Side-chain substitutions in a minibinder against a ribonuclease P protein

The target was the ribonuclease P protein component from Taylorella.

Target sequence: MLSNEESSFSKRVRLLNPSEFDQVFKKRMIKRGVFLTLHYSKNDFDYPRLGLVIAKKFFKKAVQRNAIKRILREEFRVRKLQLSSNDYVFRAHKALPPMTLTELKRITKTDVLDLFNRIERNDK

Starting binder sequence: ETLEERARRIAKKYEDKYGEATFVSASDNVVVYSYQVKGNEIDMYVFKVEEDAVVLFFNENLELIGEDTVPPE

Predicted structure:
């Protein structure tokens, strides 16, 4: 009788497989931010999906990488109903100067918001 | 320098972490190597993205477990 449907909801976040990353990178549809590059490509679904590439080479501390990824997932989640049916891959393209985690989160959020806004303008 | 040459160098570098790399495939945009780690397969995909080699590691369930970026030499 017992169902654990609610505990599995967060595990339904779609992760891109290798061929899906290949398709996104092949299209060369990109927007560059301060340290994040957004790659995107139309998918065959009727909903958007998210991929993340936050290389250890640019962010050596796991707490940094996890903070960036969490902000990306949250900003994607709250915008999901407005986004086109694309696969979206955020990739860090450079390191940032040393800073506090609070400052990293603020810069990340600003960069993500700008990138999404530019995509939305182009879709119109 | 070709993506296959870059990928071979990268795969060799990761042998310190994953053991012997085995070449799997190469295409215009993607080169694939595999590693056997404690009886599990880890696949390394190397994509050419702009001037960088973007390196993605997948487990047997096609879940992304690691990433790197290697700029051109």
């Amino acid at each position: 009788m017992l169902s654990n449907e609610e505990s599995s909801f967060s595990k339904r976040v779609r992760l891109l497989n290798p061929s899906e990353f290949d398709q996104v990178f092949k299209k060369r549809m990109i927007k560059r931010g301060v340290f994040l590059t957004l790659h995107y490509s139309k998918n065959d679904f009727d909903y958007p999906r998210l991929g993340l590439v936050i290389a250890k080479k640019f962010f050596k501390k796991a707490v940094q990488r996890n903070a960036i990824k969490r902000i990306l997932r949250e900003e994607f989640r709250v915008r999901k109903l407005q986004l086109s049916s694309n696969d979206y891959v955020f990739r860090a393209h450079k390191a940032l100067p040393p800073m506090t985690l609070t400052e990293l989160k603020r810069i990340t959020k600003t960069d993500v918001l700008d990138l999404f806004n530019r995509i939305e303008r182009n879709d119109k | 320098e070709t993506l296959e040459e870059r990928a071979r160098r990268i795969a060799k570098k990761y042998e310190d972490k994953y053991g012997e790399a085995t070449f799997v495939s190469a295409s215009d945009n993607v080169v694939v190597y595999s590693y056997q780690v404690k009886g599990n397969e880890i696949d390394m995909y190397v994509f050419k993205v702009e001037e960088d080699a973007v390196v993605l590691f997948f487990n047997e369930n096609l879940e992304l477990i690691g990433e790197d970026t290697v700029p051109p030499e």

All structures and binding outcomes described here were predicted from models of the target–binder complex, not measured.

The first mutant carried p.Leu56Ile in the binder's fourth strand, where leucine packed against target Phe21 and Val53. Binding was predicted to go down, and the starting design remained the reference, the best design so far. The mutant could not be placed reliably on the target. Isoleucine branches closer to the backbone than leucine, so the site probably required a particular shape as well as hydrophobicity.

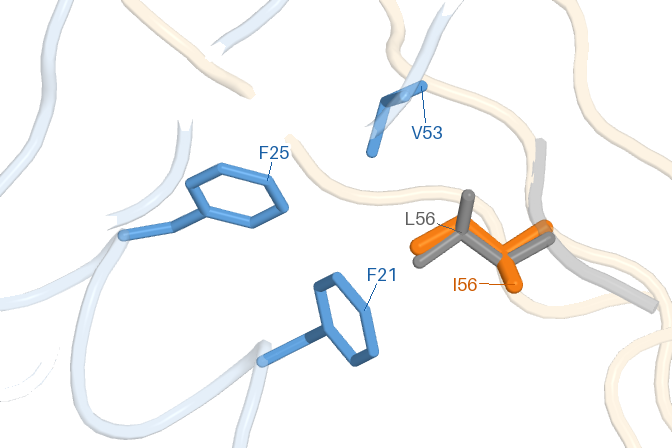
Binder p.Leu56Ile is shown near target Phe21, Phe25 and Val53, with the old side chain gray, the new one orange and target residues blue. These views use one predicted model apiece and draw its polar contacts as dashes; the text follows the consensus of the predictions, so the two can differ.

The substitution p.Phe58Glu replaced a ring on the same strand that lay against target Asn17, Pro18 and Phe21. It severely compromised predicted affinity and was discarded. No dependable binding orientation emerged, plausibly because a charged carboxylate was a poor replacement for a broad nonpolar face.

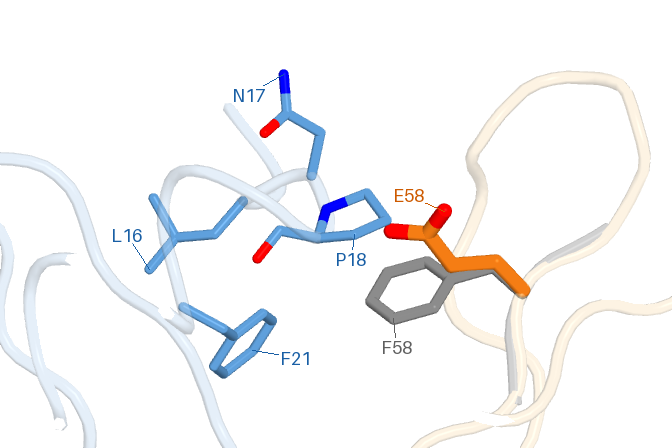
Binder p.Phe58Glu is overlaid on the earlier pose beside target Asn17, Pro18 and Phe21.

In a binder loop, p.Leu62Glu changed a residue touching target Asn17 and Pro18. This substitution favored binding in the model, and the mutant became the reference. Glutamate retained only the Pro18 contact. The position probably lay at the rim of the interface, where the side chain's carbons could rest on proline while its charge stayed in water.

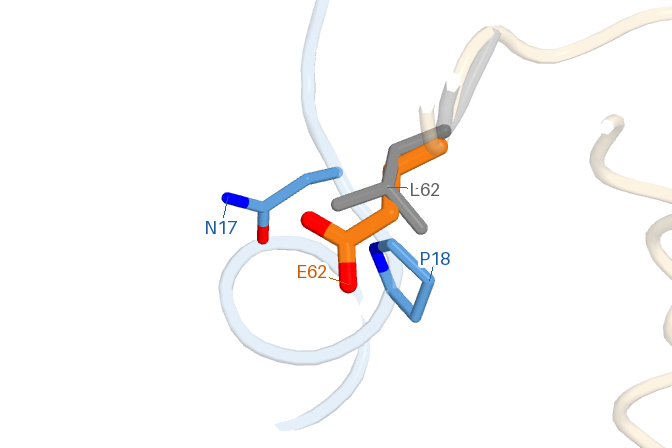
Binder p.Leu62Glu is shown with target Asn17 and Pro18.

The next mutant combined p.Val54Ile + p.Glu67Ile. Binder Val54, in the fourth strand, packed on target Phe25. The loop residue Glu67 touched target Val53 and Ile54, hydrogen-bonded to the latter's backbone and formed a salt bridge with Lys69. Together the substitutions hindered predicted binding and were dropped. Binder Ile54 met target Arg91 instead of Phe25, while Ile67 lay against target Val53 and Ala55 without the polar interactions. Either change could have been responsible.

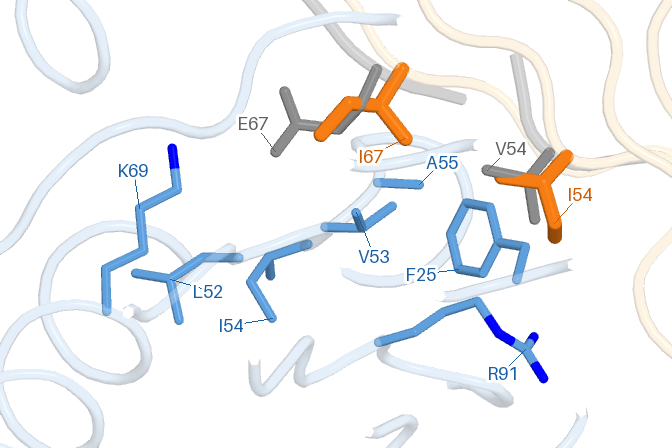
Binder p.Val54Ile + p.Glu67Ile is shown among target Phe25, Val53, Ile54, Ala55, Lys69 and Arg91.

With p.Leu64Met, applied to a binder loop residue resting on target Phe21, binding was expected to fall, so leucine stayed. Methionine reached the same ring, and the contacts offered no explanation for the decline.

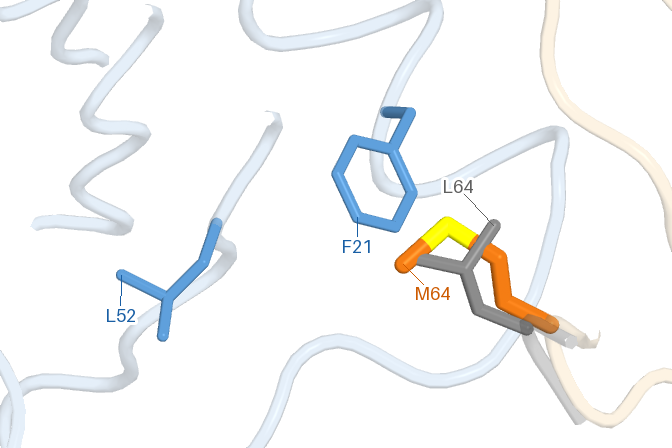
Binder p.Leu64Met is shown near target Phe21 and Leu52.

The substitution p.Asn29Asp placed a charge on a binder loop residue that only grazed target Arg28. It reduced computed affinity and was not retained. Aspartate did form a salt bridge with Arg28, but exposed ion pairs often gain little over the interactions with water that they replace.

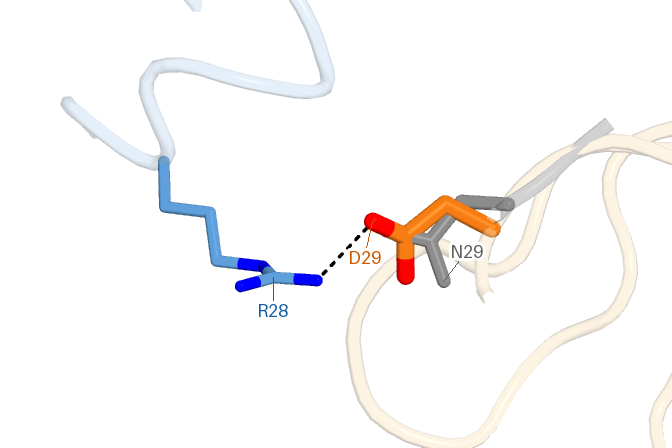
Binder p.Asn29Asp is shown with target Arg28.

The substitution p.Leu56Tyr returned to the binder leucine against target Phe21 and Val53. It strongly disfavored predicted binding, and the reference stood. The model found no convincing pose, which suggested that a large, rigid ring did not fit the space leucine occupied.

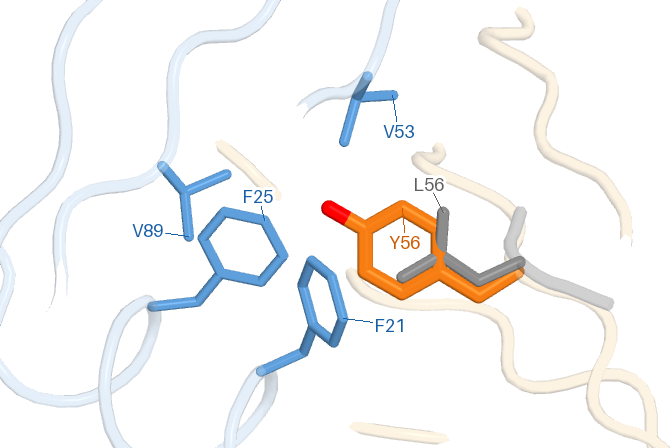
Binder p.Leu56Tyr is shown among target Phe21, Phe25, Val53 and Val89.

In p.Glu62Trp, an indole replaced the binder glutamate beside target Pro18. For this binder, the change was predicted to hinder binding greatly and was rejected. Tryptophan still packed on Pro18 but found no additional partner, so much of its nonpolar surface may have been left exposed.

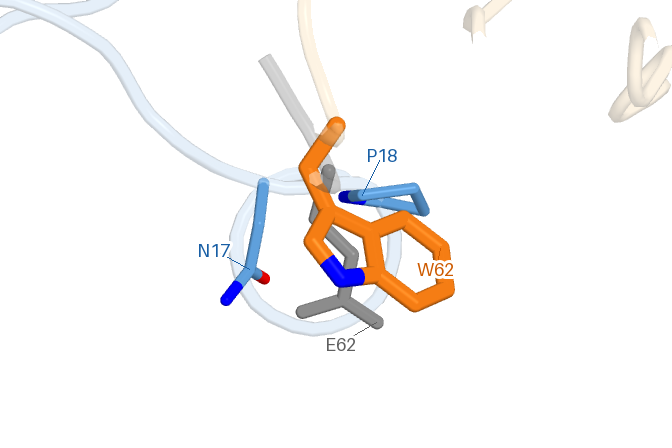
Binder p.Glu62Trp is shown beside target Asn17 and Pro18.

The substitution p.Glu67Phe removed the binder glutamate that engaged target Val53, the Ile54 backbone and Lys69. Modeled binding dropped sharply, leaving the reference unchanged. The bound arrangement became uncertain, perhaps because the loop could not accommodate a bulky ring so close to the target.

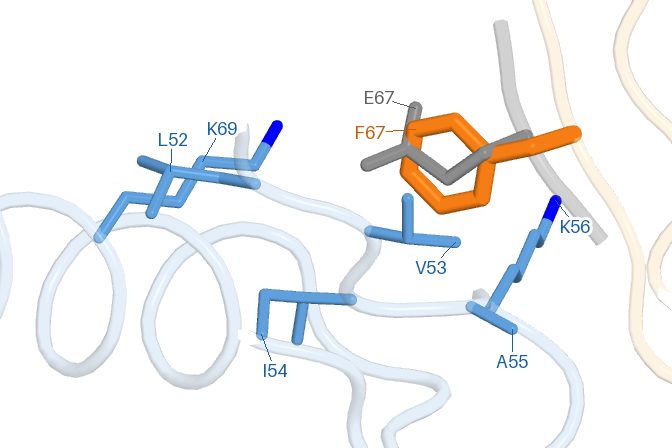
Binder p.Glu67Phe is shown near target Val53, Ile54, Ala55 and Lys69.

In the binder's first strand, p.Ser25Lys altered a residue with no persistent target contact. The substitution boosted predicted affinity and was carried forward. Lysine also had no stable partner on the target, so any benefit was presumably indirect, perhaps acting through the binder's own fold.

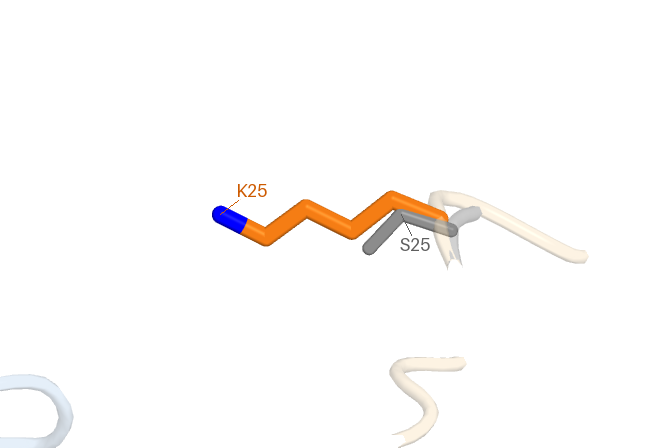
Binder p.Ser25Lys is shown with no target residue close enough to be drawn.

The substitution p.Glu67Pro again replaced the binder glutamate that touched target Val53 and bonded to the Ile54 backbone and Lys69. It favored binding in the prediction and joined the reference. Proline gave up those interactions and packed on target Ala55. Binder Asp52 gained a salt bridge with target Lys57, and binder Asp68 met target Lys56, while binder Thr69 and Pro71 left target Phe58 and Lys57, respectively. Compact and restrictive to the backbone, proline may have set the loop on a better path, as phenylalanine could not. The glutamate's polar bonds were evidently dispensable.

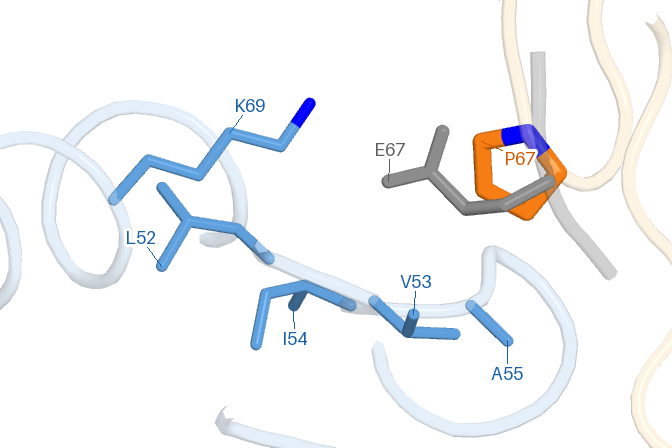
Binder p.Glu67Pro is shown near target Val53, Ile54, Ala55 and Lys69.

In this new background, p.Leu64Met was tested again at the binder leucine on target Phe21. It was essentially binding-neutral in the model and was not adopted. Methionine kept the Phe21 contact, although binder Asp68 lost touch with target Lys56. The effect of a conservative substitution thus appeared to depend on the surrounding sequence, and in neither background did methionine offer an advantage.

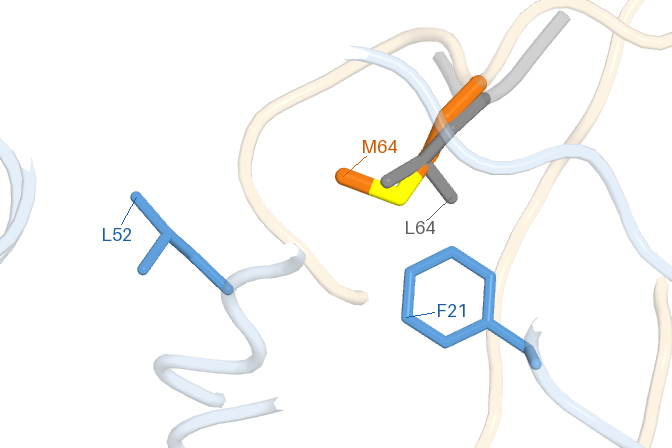
Binder p.Leu64Met is shown in the updated reference with target Phe21 and Leu52.

When p.Glu62Gly removed the binder side chain resting on target Pro18, binding was predicted to go down, and glutamate was kept. Glycine only brushed target Leu16, Asn17 and Pro18. A new backbone hydrogen bond between binder Leu64 and target Leu16 apparently failed to offset the lost packing or the greater flexibility of the loop.

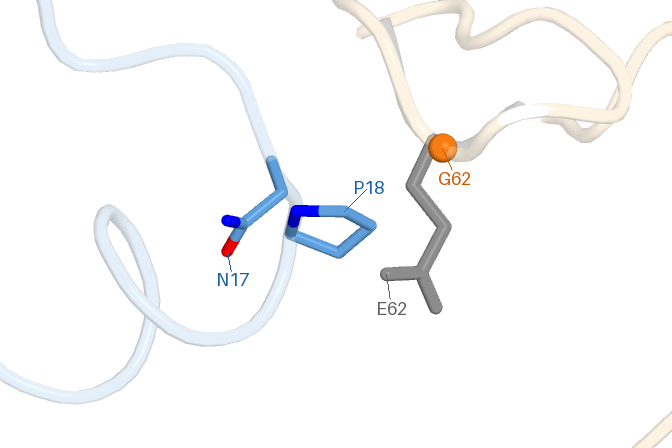
Binder p.Glu62Gly is shown beside target Asn17 and Pro18.

The pair p.Leu56Arg + p.Leu64Lys replaced both binder leucines on target Phe21, the first of which also touched Val53. It heavily compromised computed affinity and was set aside. No credible pose was obtained. Burying positive charge against a hydrophobic patch on a basic protein was probably costly, although the two effects could not be separated.

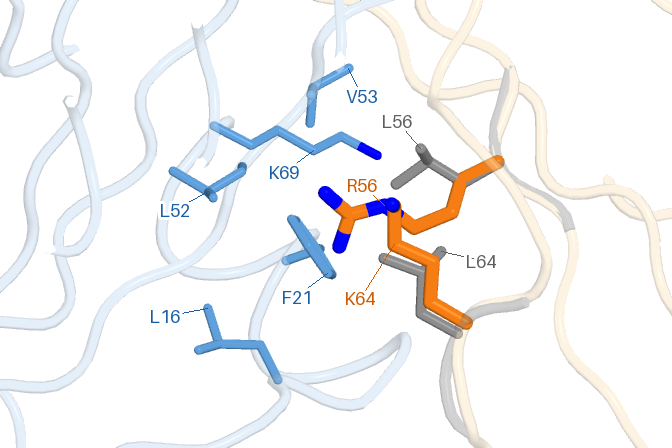
Binder p.Leu56Arg + p.Leu64Lys is overlaid on the earlier pose near target Phe21, Val53 and Lys69.

At the binder position beside target Pro18, p.Glu62Ile introduced a branched hydrocarbon. This markedly disfavored modeled binding, and the reference was retained. Isoleucine touched both Asn17 and Pro18, but binder Phe58 lost target Phe21 and binder Asp68 lost target Lys56. Extra packing at the rim may have shifted the binder off more valuable contacts. Leucine and tryptophan had also fared worse here than glutamate.

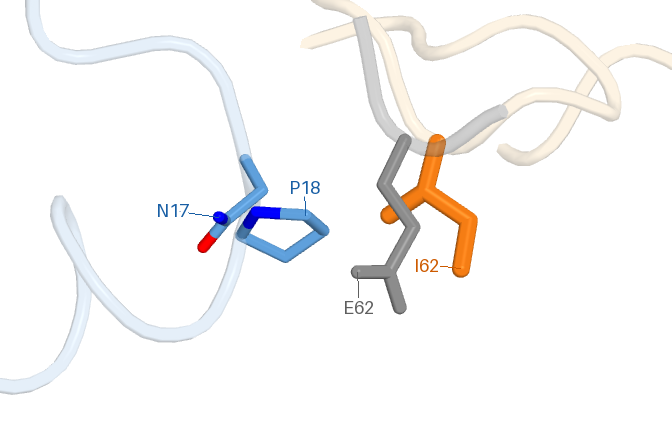
Binder p.Glu62Ile is shown with target Asn17 and Pro18.

Another mutant carried p.Val30Tyr + p.Gly66Asp. Binder Val30, in the second strand, made only glancing contact with target Asp22, and the loop residue Gly66 had no consistent partner. The pair helped predicted binding and became part of the reference. Tyr30 packed on Asp22, Asp66 made no lasting target contact, and binder Asp68 now formed a salt bridge with target Lys56. Tyrosine's longer reach and the added negative charge near a basic surface were both plausible contributors, but neither was tested alone.

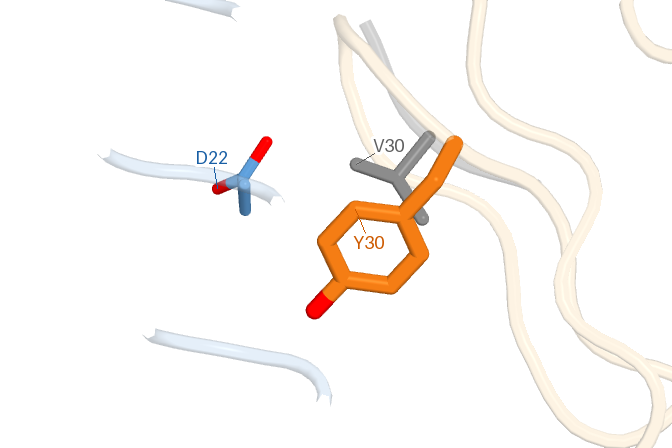
Binder p.Val30Tyr is shown with target Asp22.

The combination p.Phe58Tyr + p.Glu62Lys changed the binder ring on target Asn17, Pro18 and Phe21, together with the glutamate on Pro18. Binding was expected to decrease, and neither substitution was kept. Lys62 still touched Pro18, and Tyr58 hydrogen-bonded to the target Leu16 backbone while retaining Asn17 and Pro18, but it no longer met Phe21. Binder Phe47 gained target Pro18, whereas binder Leu56 and Leu64 lost target Val53 and Phe21, respectively. The loosened hydrophobic packing, the charge reversal or both may have been to blame.

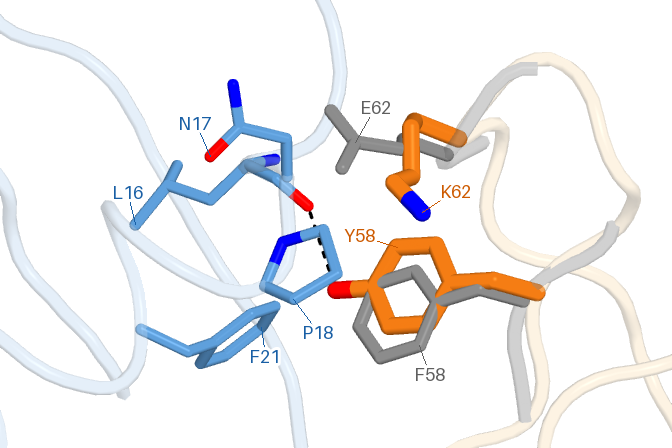
Binder p.Phe58Tyr + p.Glu62Lys is shown with target Leu16, Asn17, Pro18 and Phe21.

The substitution p.Phe58Met exchanged that same binder ring, on target Asn17, Pro18 and Phe21, for a flexible nonpolar chain. It greatly compromised predicted affinity and was discarded. Methionine touched only Pro18, and binder Phe47 shifted its contact from target Phe21 to Pro18. Hydrophobicity alone seemed insufficient, as only phenylalanine had been seen to span all three partners.

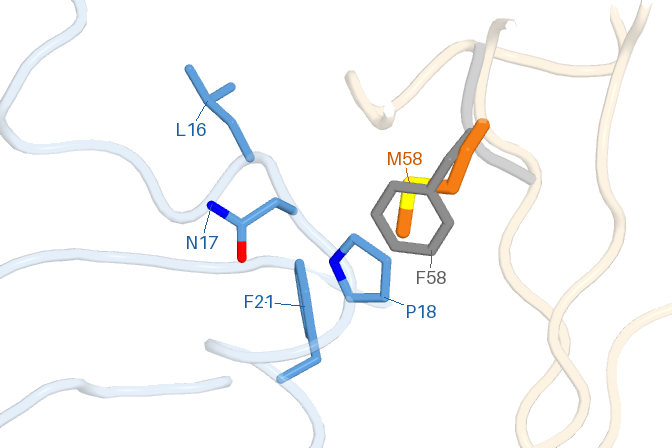
Binder p.Phe58Met is shown with target Asn17, Pro18 and Phe21.

The best design overall therefore carried p.Ser25Lys + p.Val30Tyr + p.Leu62Glu + p.Gly66Asp + p.Glu67Pro. It was predicted to bind far better than the starting design, with a confidently modeled interface.

Final binder sequence: ETLEERARRIAKKYEDKYGEATFVKASDNYVVYSYQVKGNEIDMYVFKVEEDAVVLFFNENEELIDPDTVPPE

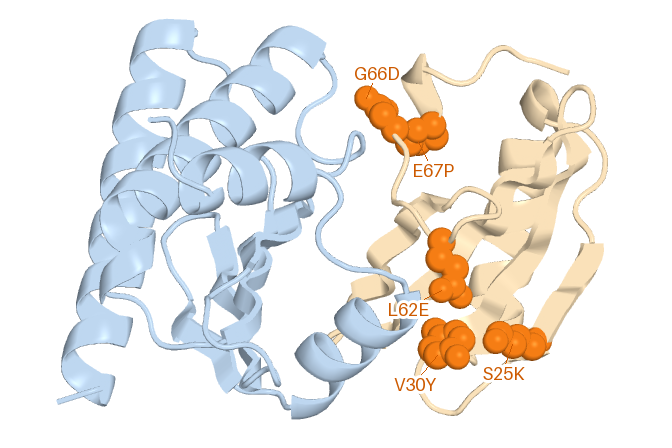
The final complex is shown with the target pale blue, the binder pale orange and side chains that differ from the start as orange spheres.

Taken together, the predictions favored a closely fitted hydrophobic center over target Pro18, Phe21 and Phe25 in the helix and Val53 in a strand. The binder was best served by phenylalanine at 58 and leucine at 56, with leucine at 64 at least as good as methionine. Binder Tyr45, Phe47, Val49 and Val54 completed this surface, although none was varied alone.

Around that center, the models favored acidic side chains facing the target's basic residues: binder Glu50 with Arg32 and Arg91, Asp52 with Lys57 and Arg91, and Asp68 with Lys56 and Arg65. Binder Ala53 added a backbone hydrogen bond to target Lys57. Glutamate was preferred at binder position 62, proline at 67 and, for unexplained reasons, lysine at 25, while Tyr30 and Asp66 were supported only as a pair. The predictions argued against charge or altered shape at 56 and 58, hydrophobic residues or glycine at 62, and a bulky aromatic at 67. A new salt bridge or hydrogen bond did not by itself ensure better predicted binding, and every improvement left the central hydrophobic residues unchanged.